The binder covers a patch of surface loops on a dinitrogenase iron-molybdenum cofactor biosynthesis domain-containing protein from Ignavibacteriota. These loops mix aromatic rings with charged side chains, glycines and a proline.

Target sequence: MKLLAIPNFGERISPRLDYAESLHLITVEENSVIKKETIKIIPHNLLDRINLIIGLKPNVVICDGLSDLIYNKLTENKIEVIPWIHGSVNEIIEKYLNGDIQVKATKI

Starting minibinder, 79 residues: GKSLKELYFEEAKAALSGDEYLDPLYVPRYGLNLLPAKDISKEDRARIIKIEERFIPLMTDPDMRRFFKFVVAEYKALQ

In silico complex, binder last:
């Protein structure tokens, strides 16, 4: 059983994690979605927003753009990060279940 | 390698020149604009605002237009 967290803006993955308006939490077991819920990201402060995500204890965060600071803070708390992913939340969930999500190379 | 500033502005320039197919959802995706707004200089924020405002009307996804308008508004508030 895995808990996925996908920061979103509207129906799409948020282009930047730090500007996401909410967080999709998806419980997955053996390629099946068991539960979906959406949590609004209320804290205004960046640190409080990241601590909200950490406190939910997701196994994986699937996101688009994020800074090295945020990436390191998540991984230091044993959260796998799959970054640089774009598209609608539903498309991303579908790709994850099919094993089609790969970390895209970045120009860094 | 290139600095975060060079990455952002070079990608934006290439996208705006019309030398390649422009997909507003992918341009610019990384670089200086990933830093907290307060960590970007006033001058660089002004340049980013002008660039993003040219991309926003090209976006077909209303959620992405709303997202980038929100970012621009935050940068403007810091000016």
């Amino acid at each position: 059983m895995k808990l996925l967290a996908i920061p979103n803006f509207g129906e799409r993955i948020s282009p930047r994690l730090d500007y996401a308006e909410s967080l999709h939490l998806i419980t997955v077991e053996e390629n099946s979605v068991i539960k979906k819920e959406t949590i609004k990201i209320i804290p205004h402060n960046l640190l409080d927003r990241i601590n909200l995500i950490i406190g939910l204890k997701p196994n994986v965060v699937i996101c688009d753009g994020l800074s090295d600071l945020i990436y390191n803070k998540l991984t230091e708390n044993k959260i796998e990060v799959i970054p640089w992913i774009h598209g609608s939340v539903n498309e991303i969930i579908e790709k994850y279940l099919n094993g089609d999500i790969q970390v895209k190379a970045t120009k860094i | 390698g290139k600095s975060l500033k060079e990455l952002y502005f070079e990608e934006a320039k290439a996208a705006l020149s019309g030398d390649e197919y422009l997909d507003p959802l992918y341009v610019p995706r990384y670089g200086l604009n990933l830093l907290p707004a307060k960590d970007i200089s006033k001058e660089d924020r002004a340049r980013i605002i002008k660039i993003e405002e040219r991309f926003i009307p090209l976006m077909t996804d209303p959620d992405m237009r709303r997202f980038f308008k929100f970012v621009v508004a935050e940068y403007k508030a810091l000016q």

Every structure and outcome here is a computed prediction, and none is a laboratory measurement. Each variant makes swaps in the binder, starting from the parent, the best design so far.

## Variant 1

Q: Binder Leu7 and Tyr30 have no steady target contact, and Ala37, in a loop, grazes target Tyr19. What does L7I + Y30E + A37I do?

A: Computed binding goes down, and the starting design remains the parent. The variant has no reliable placement on the target, so contacts cannot explain the loss.

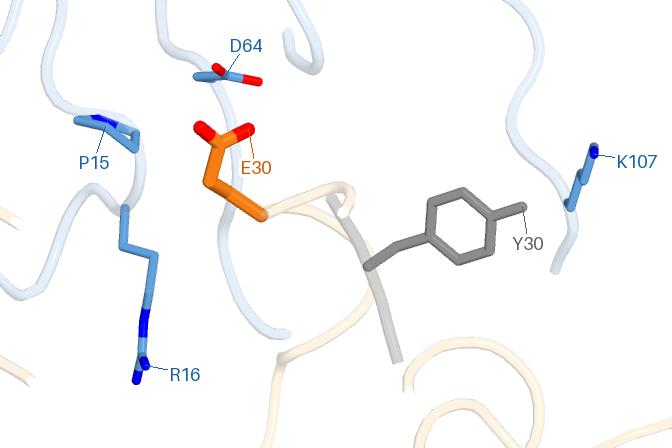
Y30E overlaid on the parent's pose near target Pro15, Arg16 and Asp64, with the old side chain gray, the new one orange and target residues blue. Throughout, dashed lines are the polar contacts of just the one model drawn; a bond that most other predictions lack is treated as absent in the text.

## Variant 2

Q: On binder helix 4, Asp63 touches target Gly10 and hydrogen-bonds to the Glu11 backbone. Binder Phe67 lies against target Phe9, Pro15, Arg16 and Tyr19, and its neighbor Phe68 shares Pro15. How does D63A + F67Y + F68Q fare?

A: It comes out behind in the prediction, with an uncertain position. Adding polarity to a largely nonpolar contact may hurt, as may losing the aspartate's hydrogen bond.

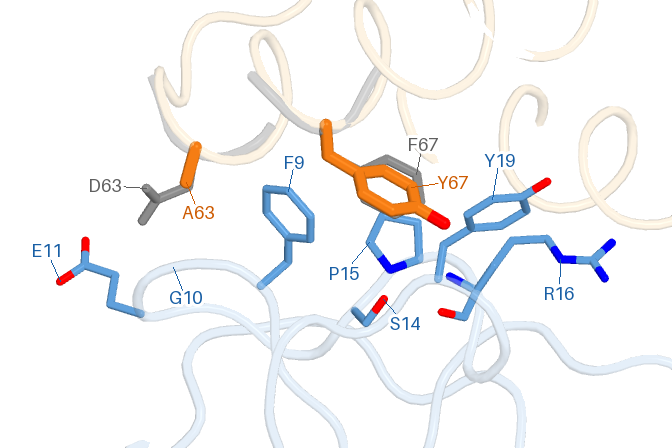
F67Y and D63A with target Phe9, Gly10, Glu11, Pro15 and Tyr19.

## Variant 3

Q: Binder Leu34 rests on target Gly65 and Trp84, while Ala37 and Asp63 sit as before. What follows from L34A + A37E + D63N?

A: The modelled interaction gets weaker, and no clear arrangement emerges. Trimming the leucine could cost nonpolar contact, but two charges change alongside it.

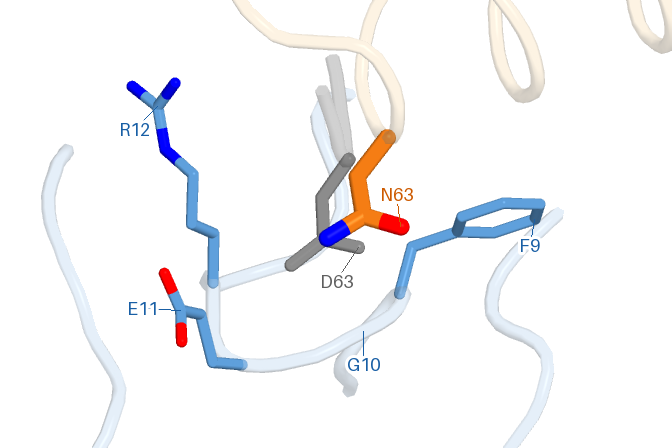
D63N beside target Phe9, Gly10, Glu11 and Arg12.

## Variant 4

Q: The binder's Glu11 has no steady partner, its Arg29 forms a salt bridge with target Asp64, and its Leu34 meets target Gly65 and Trp84. What about E11H + R29I + L34I?

A: Computed binding falls, without a dependable pose. Isoleucine cannot make the salt bridge, which is one possible cause.

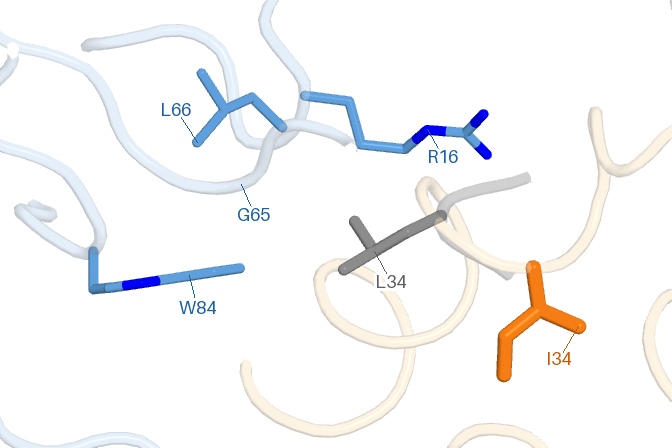
L34I overlaid on the parent's pose near target Gly65 and Trp84.

## Variant 5

Q: Binder Pro36, at the end of helix 2, makes no lasting target contact. What does P36D do?

A: The variant comes out behind in the prediction. Its placement is unclear, and no lost proline contact accounts for the result.

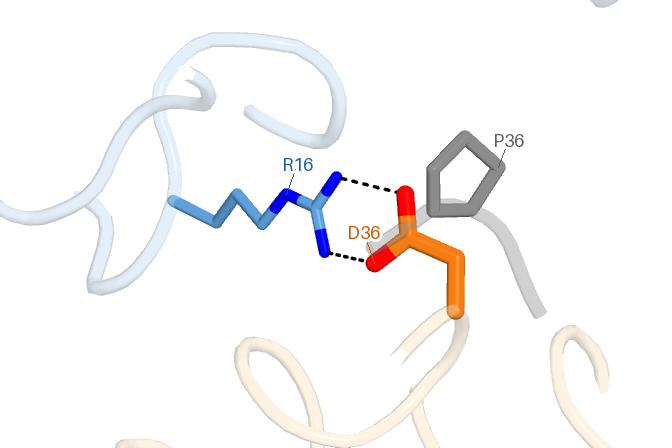
P36D beside target Arg16.

## Variant 6

Q: Binder Asn33, in helix 2, hydrogen-bonds through its backbone to target Arg16. How does N33I compare?

A: Computed binding is about level, so the parent stays. The binder shifts, and Ile33 only brushes target Arg16. Binder Tyr30 gains target Pro15 and Asp64, while binder Arg29 loses its salt bridge and Met64 leaves Pro15. Gains and losses may cancel.

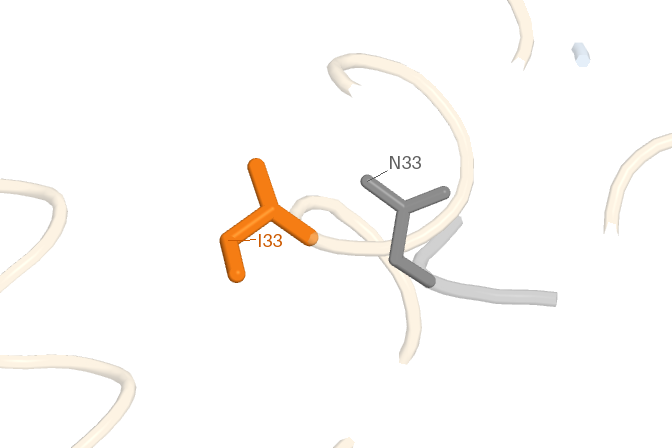
N33I, with the parent overlaid on the new pose and no target residue near enough to draw.

## Variant 7

Q: Binder Pro28 lies within helix 2 and has no steady target contact. What happens with P28A?

A: The modelled interaction gets much stronger, and this becomes the parent. Ala28 has no steady contact either, but binder Leu25, Arg29 and Asn33 now meet target Arg12, His86 and Trp84, respectively. Binder Leu35, Asp61 and Asp63 each lose a polar link. Proline constrains the backbone and lacks an amide hydrogen, so alanine may let the helix settle better against the target.

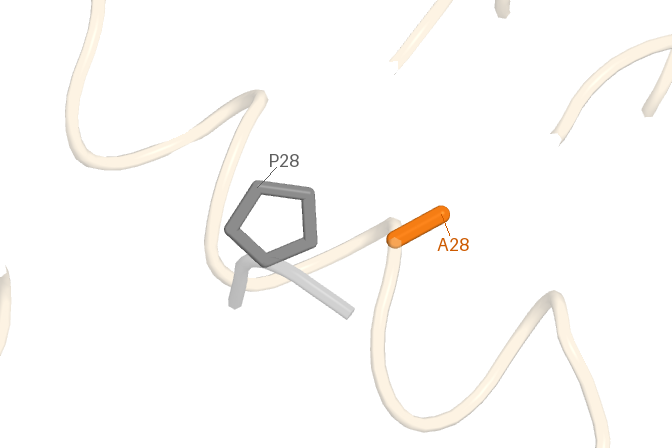
P28A, with no target residue near enough to draw.

## Variant 8

Q: In this parent, binder Tyr30, Arg66 and Phe70 touch target Trp84, Phe9 and Tyr19, respectively. How does Y30N + R66D + F70L fare?

A: Computed binding goes down sharply. Asn30 has no steady partner, Asp66 and Leu70 both touch target Phe9, and binder Tyr26 and Asn33 lose contacts. Giving up two aromatic pairings is a plausible cause.

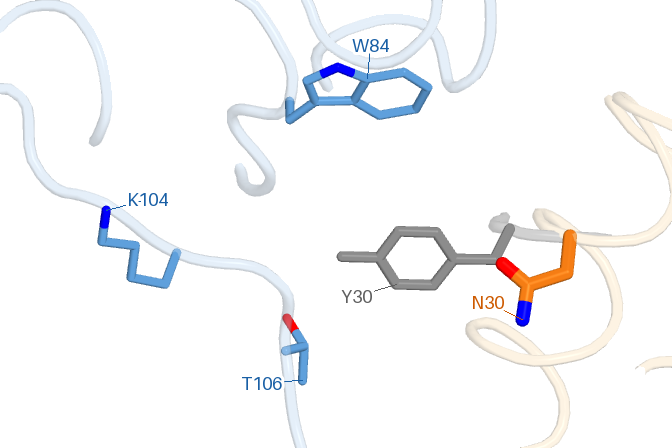
Y30N with target Trp84, Lys104 and Thr106.

## Variant 9

Q: Binder Pro36 now rests against target Arg16. What does P36D do on this parent?

A: It comes out far behind in the prediction, with no trustworthy pose. Aspartate could in principle pair with arginine, but that apparently is not enough in this sequence.

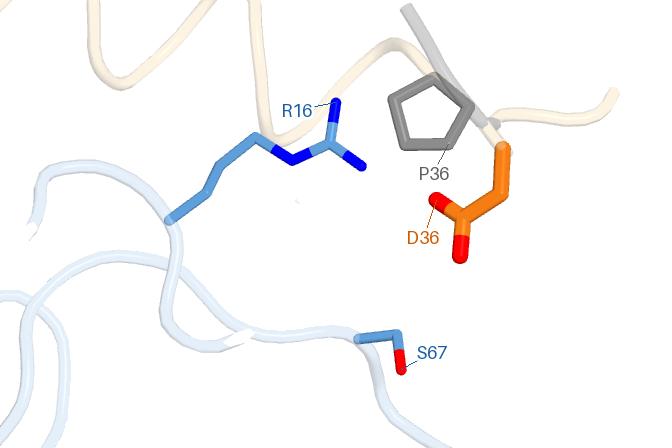
P36D overlaid on the parent's pose near target Arg16 and Ser67.

## Variant 10

Q: Binder Leu25 touches target Arg12 and His86, binder Tyr26 shares His86, and binder Leu34 meets target Ile108. What follows from L25R + Y26F + L34V?

A: The modelled interaction gets much weaker, and the binder's position is unresolved. A new positive charge near target Arg12 may contribute, though no swap is isolated.

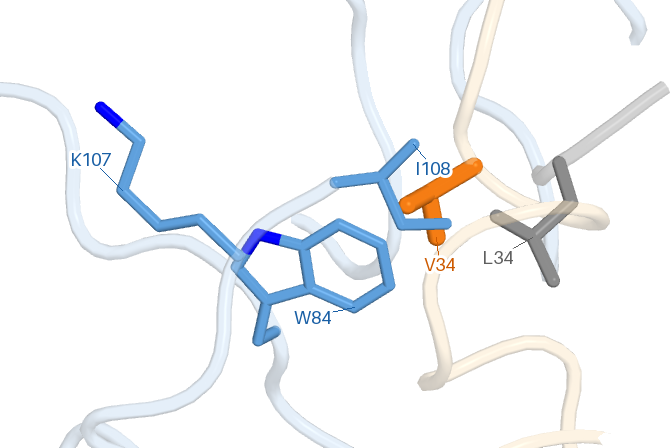
L34V overlaid on the parent's pose near target Trp84, Lys107 and Ile108.

## Variant 11

Q: Binder Lys13, in helix 1, and Leu22, in a loop, lack steady contacts, while Pro36 leans on target Arg16. What about K13E + L22N + P36D?

A: Computed binding goes up, and all three swaps join P28A in the parent. Asp36 keeps the contact with target Arg16 and adds a salt bridge, despite the like charge of target Asp18 nearby. Binder Asp23 and Arg29 gain hydrogen bonds to target His86 and the Trp84 backbone, respectively, while binder Leu25 leaves His86.

P36D alone did poorly on the same parent, so K13E, L22N or both make the difference. Neither new residue holds the target, which suggests an indirect effect on binder shape or charge.

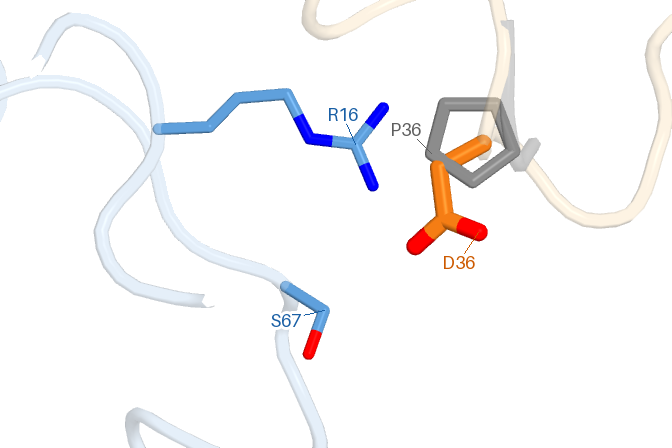
P36D with target Arg16 and Ser67.

## Variant 12

Q: Binder Asp23 hydrogen-bonds to target His86, binder Leu35 grazes target Arg16, and binder Phe67 sits among target Phe9, Pro15 and Tyr19. How does D23E + L35M + F67M compare?

A: The prediction puts it far behind. The binder shifts and Glu23 loses the hydrogen bond. Met67 trades target Tyr19 for Arg12, while Met35 reaches Tyr19. These more flexible side chains may hold the parent's arrangement less well.

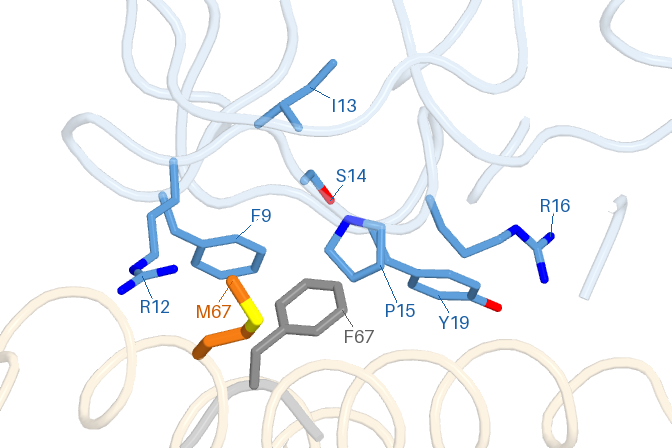
F67M among target Phe9, Arg12, Pro15 and Tyr19.

## Variant 13

Q: Binder Asn33 hydrogen-bonds to the backbone of target Pro15 and touches Arg16, Gly65 and Trp84. What does N33Q do?

A: Computed binding drops steeply, leaving no reliable pose. Glutamine keeps the amide but adds a carbon, so reach probably matters here. Isoleucine was tolerated earlier, but before this position had these contacts.

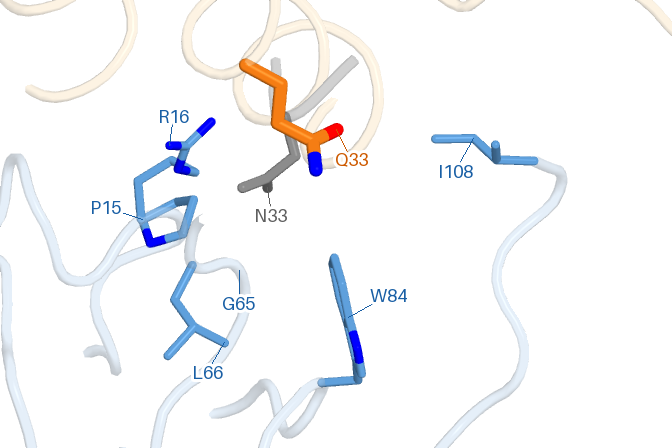
N33Q with target Pro15, Arg16, Gly65 and Trp84.

## Variant 14

Q: Binder Phe68 lies against target Pro15. What happens with F68W?

A: The modelled interaction becomes far weaker. Trp68 still touches Pro15 and binder Arg66 gains a salt bridge to target Glu21, but binder Asp23, Leu25 and Arg29 lose contacts. The larger ring may nudge that part of the interface out of place.

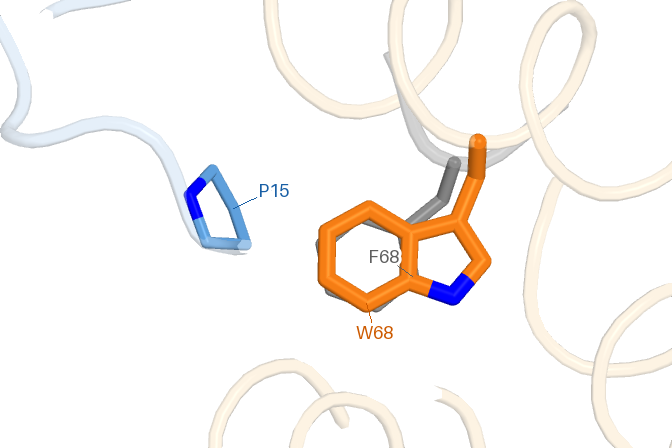
F68W beside target Pro15.

## Variant 15

Q: Binder Tyr8 and Leu35 just brush target Ile108 and Arg16, respectively, and binder Tyr30 covers target Trp84 and Ile108. How does Y8F + Y30F + L35R fare?

A: It lands far behind in the prediction. Phe30 keeps only Ile108, and Phe8 and Arg35 find no steady partner. Hydrogen bonds to target His86, Trp84 and Arg16 disappear. The missing hydroxyls or the positive charge near Arg16 could be responsible.

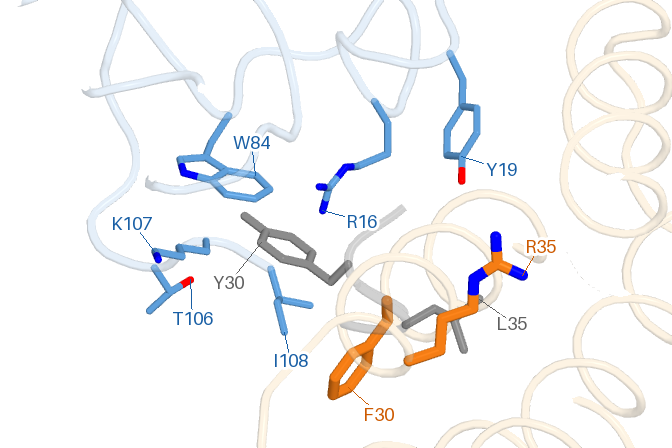
Y30F and L35R with target Arg16, Tyr19, Trp84 and Ile108.

## Variant 16

Q: Binder Tyr8 grazes target Ile108, binder Leu25 touches target Arg12, and binder Tyr75 lies against and hydrogen-bonds to target Arg16. What follows from Y8H + L25A + Y75H?

A: Computed binding goes down a long way. His8 loses contact, Ala25 only skims target Arg12 and Pro15, and His75 bonds to target Tyr19 instead. The shorter side chains probably struggle to reach the old partners.

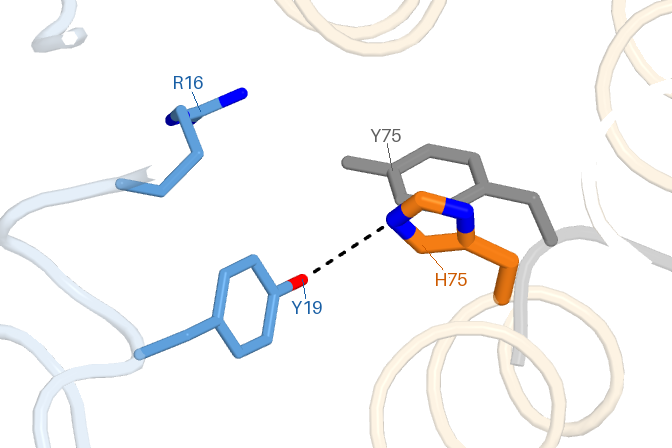
Y75H with target Arg16 and Tyr19.

## Variant 17

Q: Binder Tyr26 rests on target His86, and binder Phe67 on target Phe9, Pro15 and Tyr19. Binder Glu74 touches and hydrogen-bonds to that same tyrosine. What does Y26F + F67N + E74A do?

A: The modelled interaction weakens greatly, with no convincing placement. Removing two partners of target Tyr19 is a likely cause, though the swaps cannot be separated.

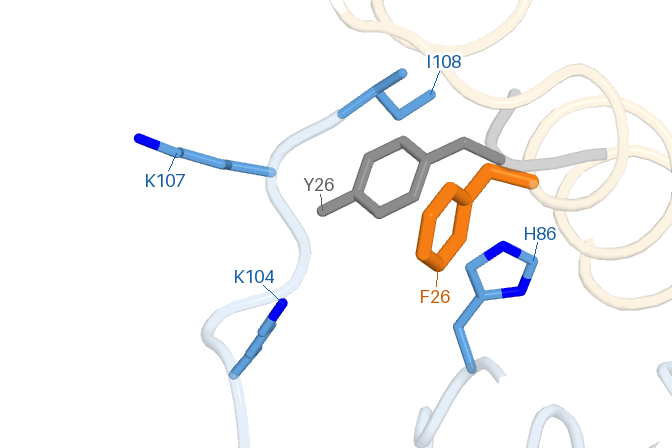
Y26F overlaid on the parent's pose near target His86, Lys104, Lys107 and Ile108.

## What the predictions favor

The best design is variant 11, carrying K13E + L22N + P28A + P36D. It comes out far ahead of the start in the prediction, with a confidently modelled interface.

Final sequence: GKSLKELYFEEAEAALSGDEYNDPLYVARYGLNLLDAKDISKEDRARIIKIEERFIPLMTDPDMRRFFKFVVAEYKALQ

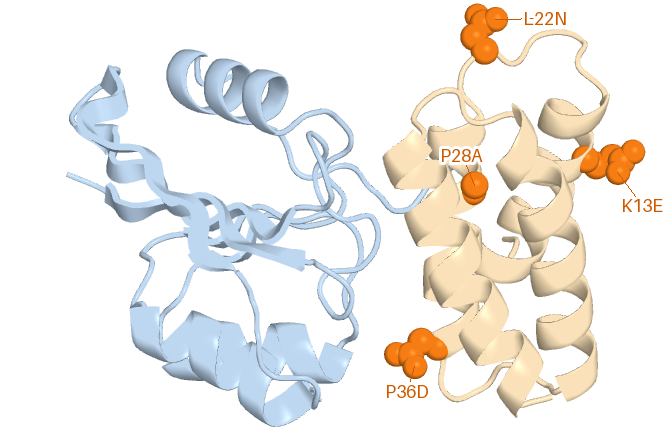
The final complex, with the target pale blue, the binder pale orange and side chains that differ from the start as orange spheres.

On binder helix 4, the predictions favor a nonpolar face of Met64, Phe67, Phe68, Phe70 and Val71 over target Phe9, Pro15 and Tyr19. Beside it, binder Glu74 and Tyr75 supply hydrogen bonds to target Tyr19 and Arg16.

On binder helix 2, they favor alanine over proline at 28, Arg29 opposite target Asp64, and Tyr26 and Tyr30 against target His86, Trp84 and Ile108. The short amide of binder Asn33 suits the backbone of target Pro15. Binder Asp36 pairs with target Arg16, but is favored only in the variant that also has K13E + L22N.

The predictions argue against glutamine at 33, tryptophan at 68 and P36D alone. Less directly, the combined swaps warn against stripping aromatic rings from the interface or placing positive charges near target Arg12 and Arg16.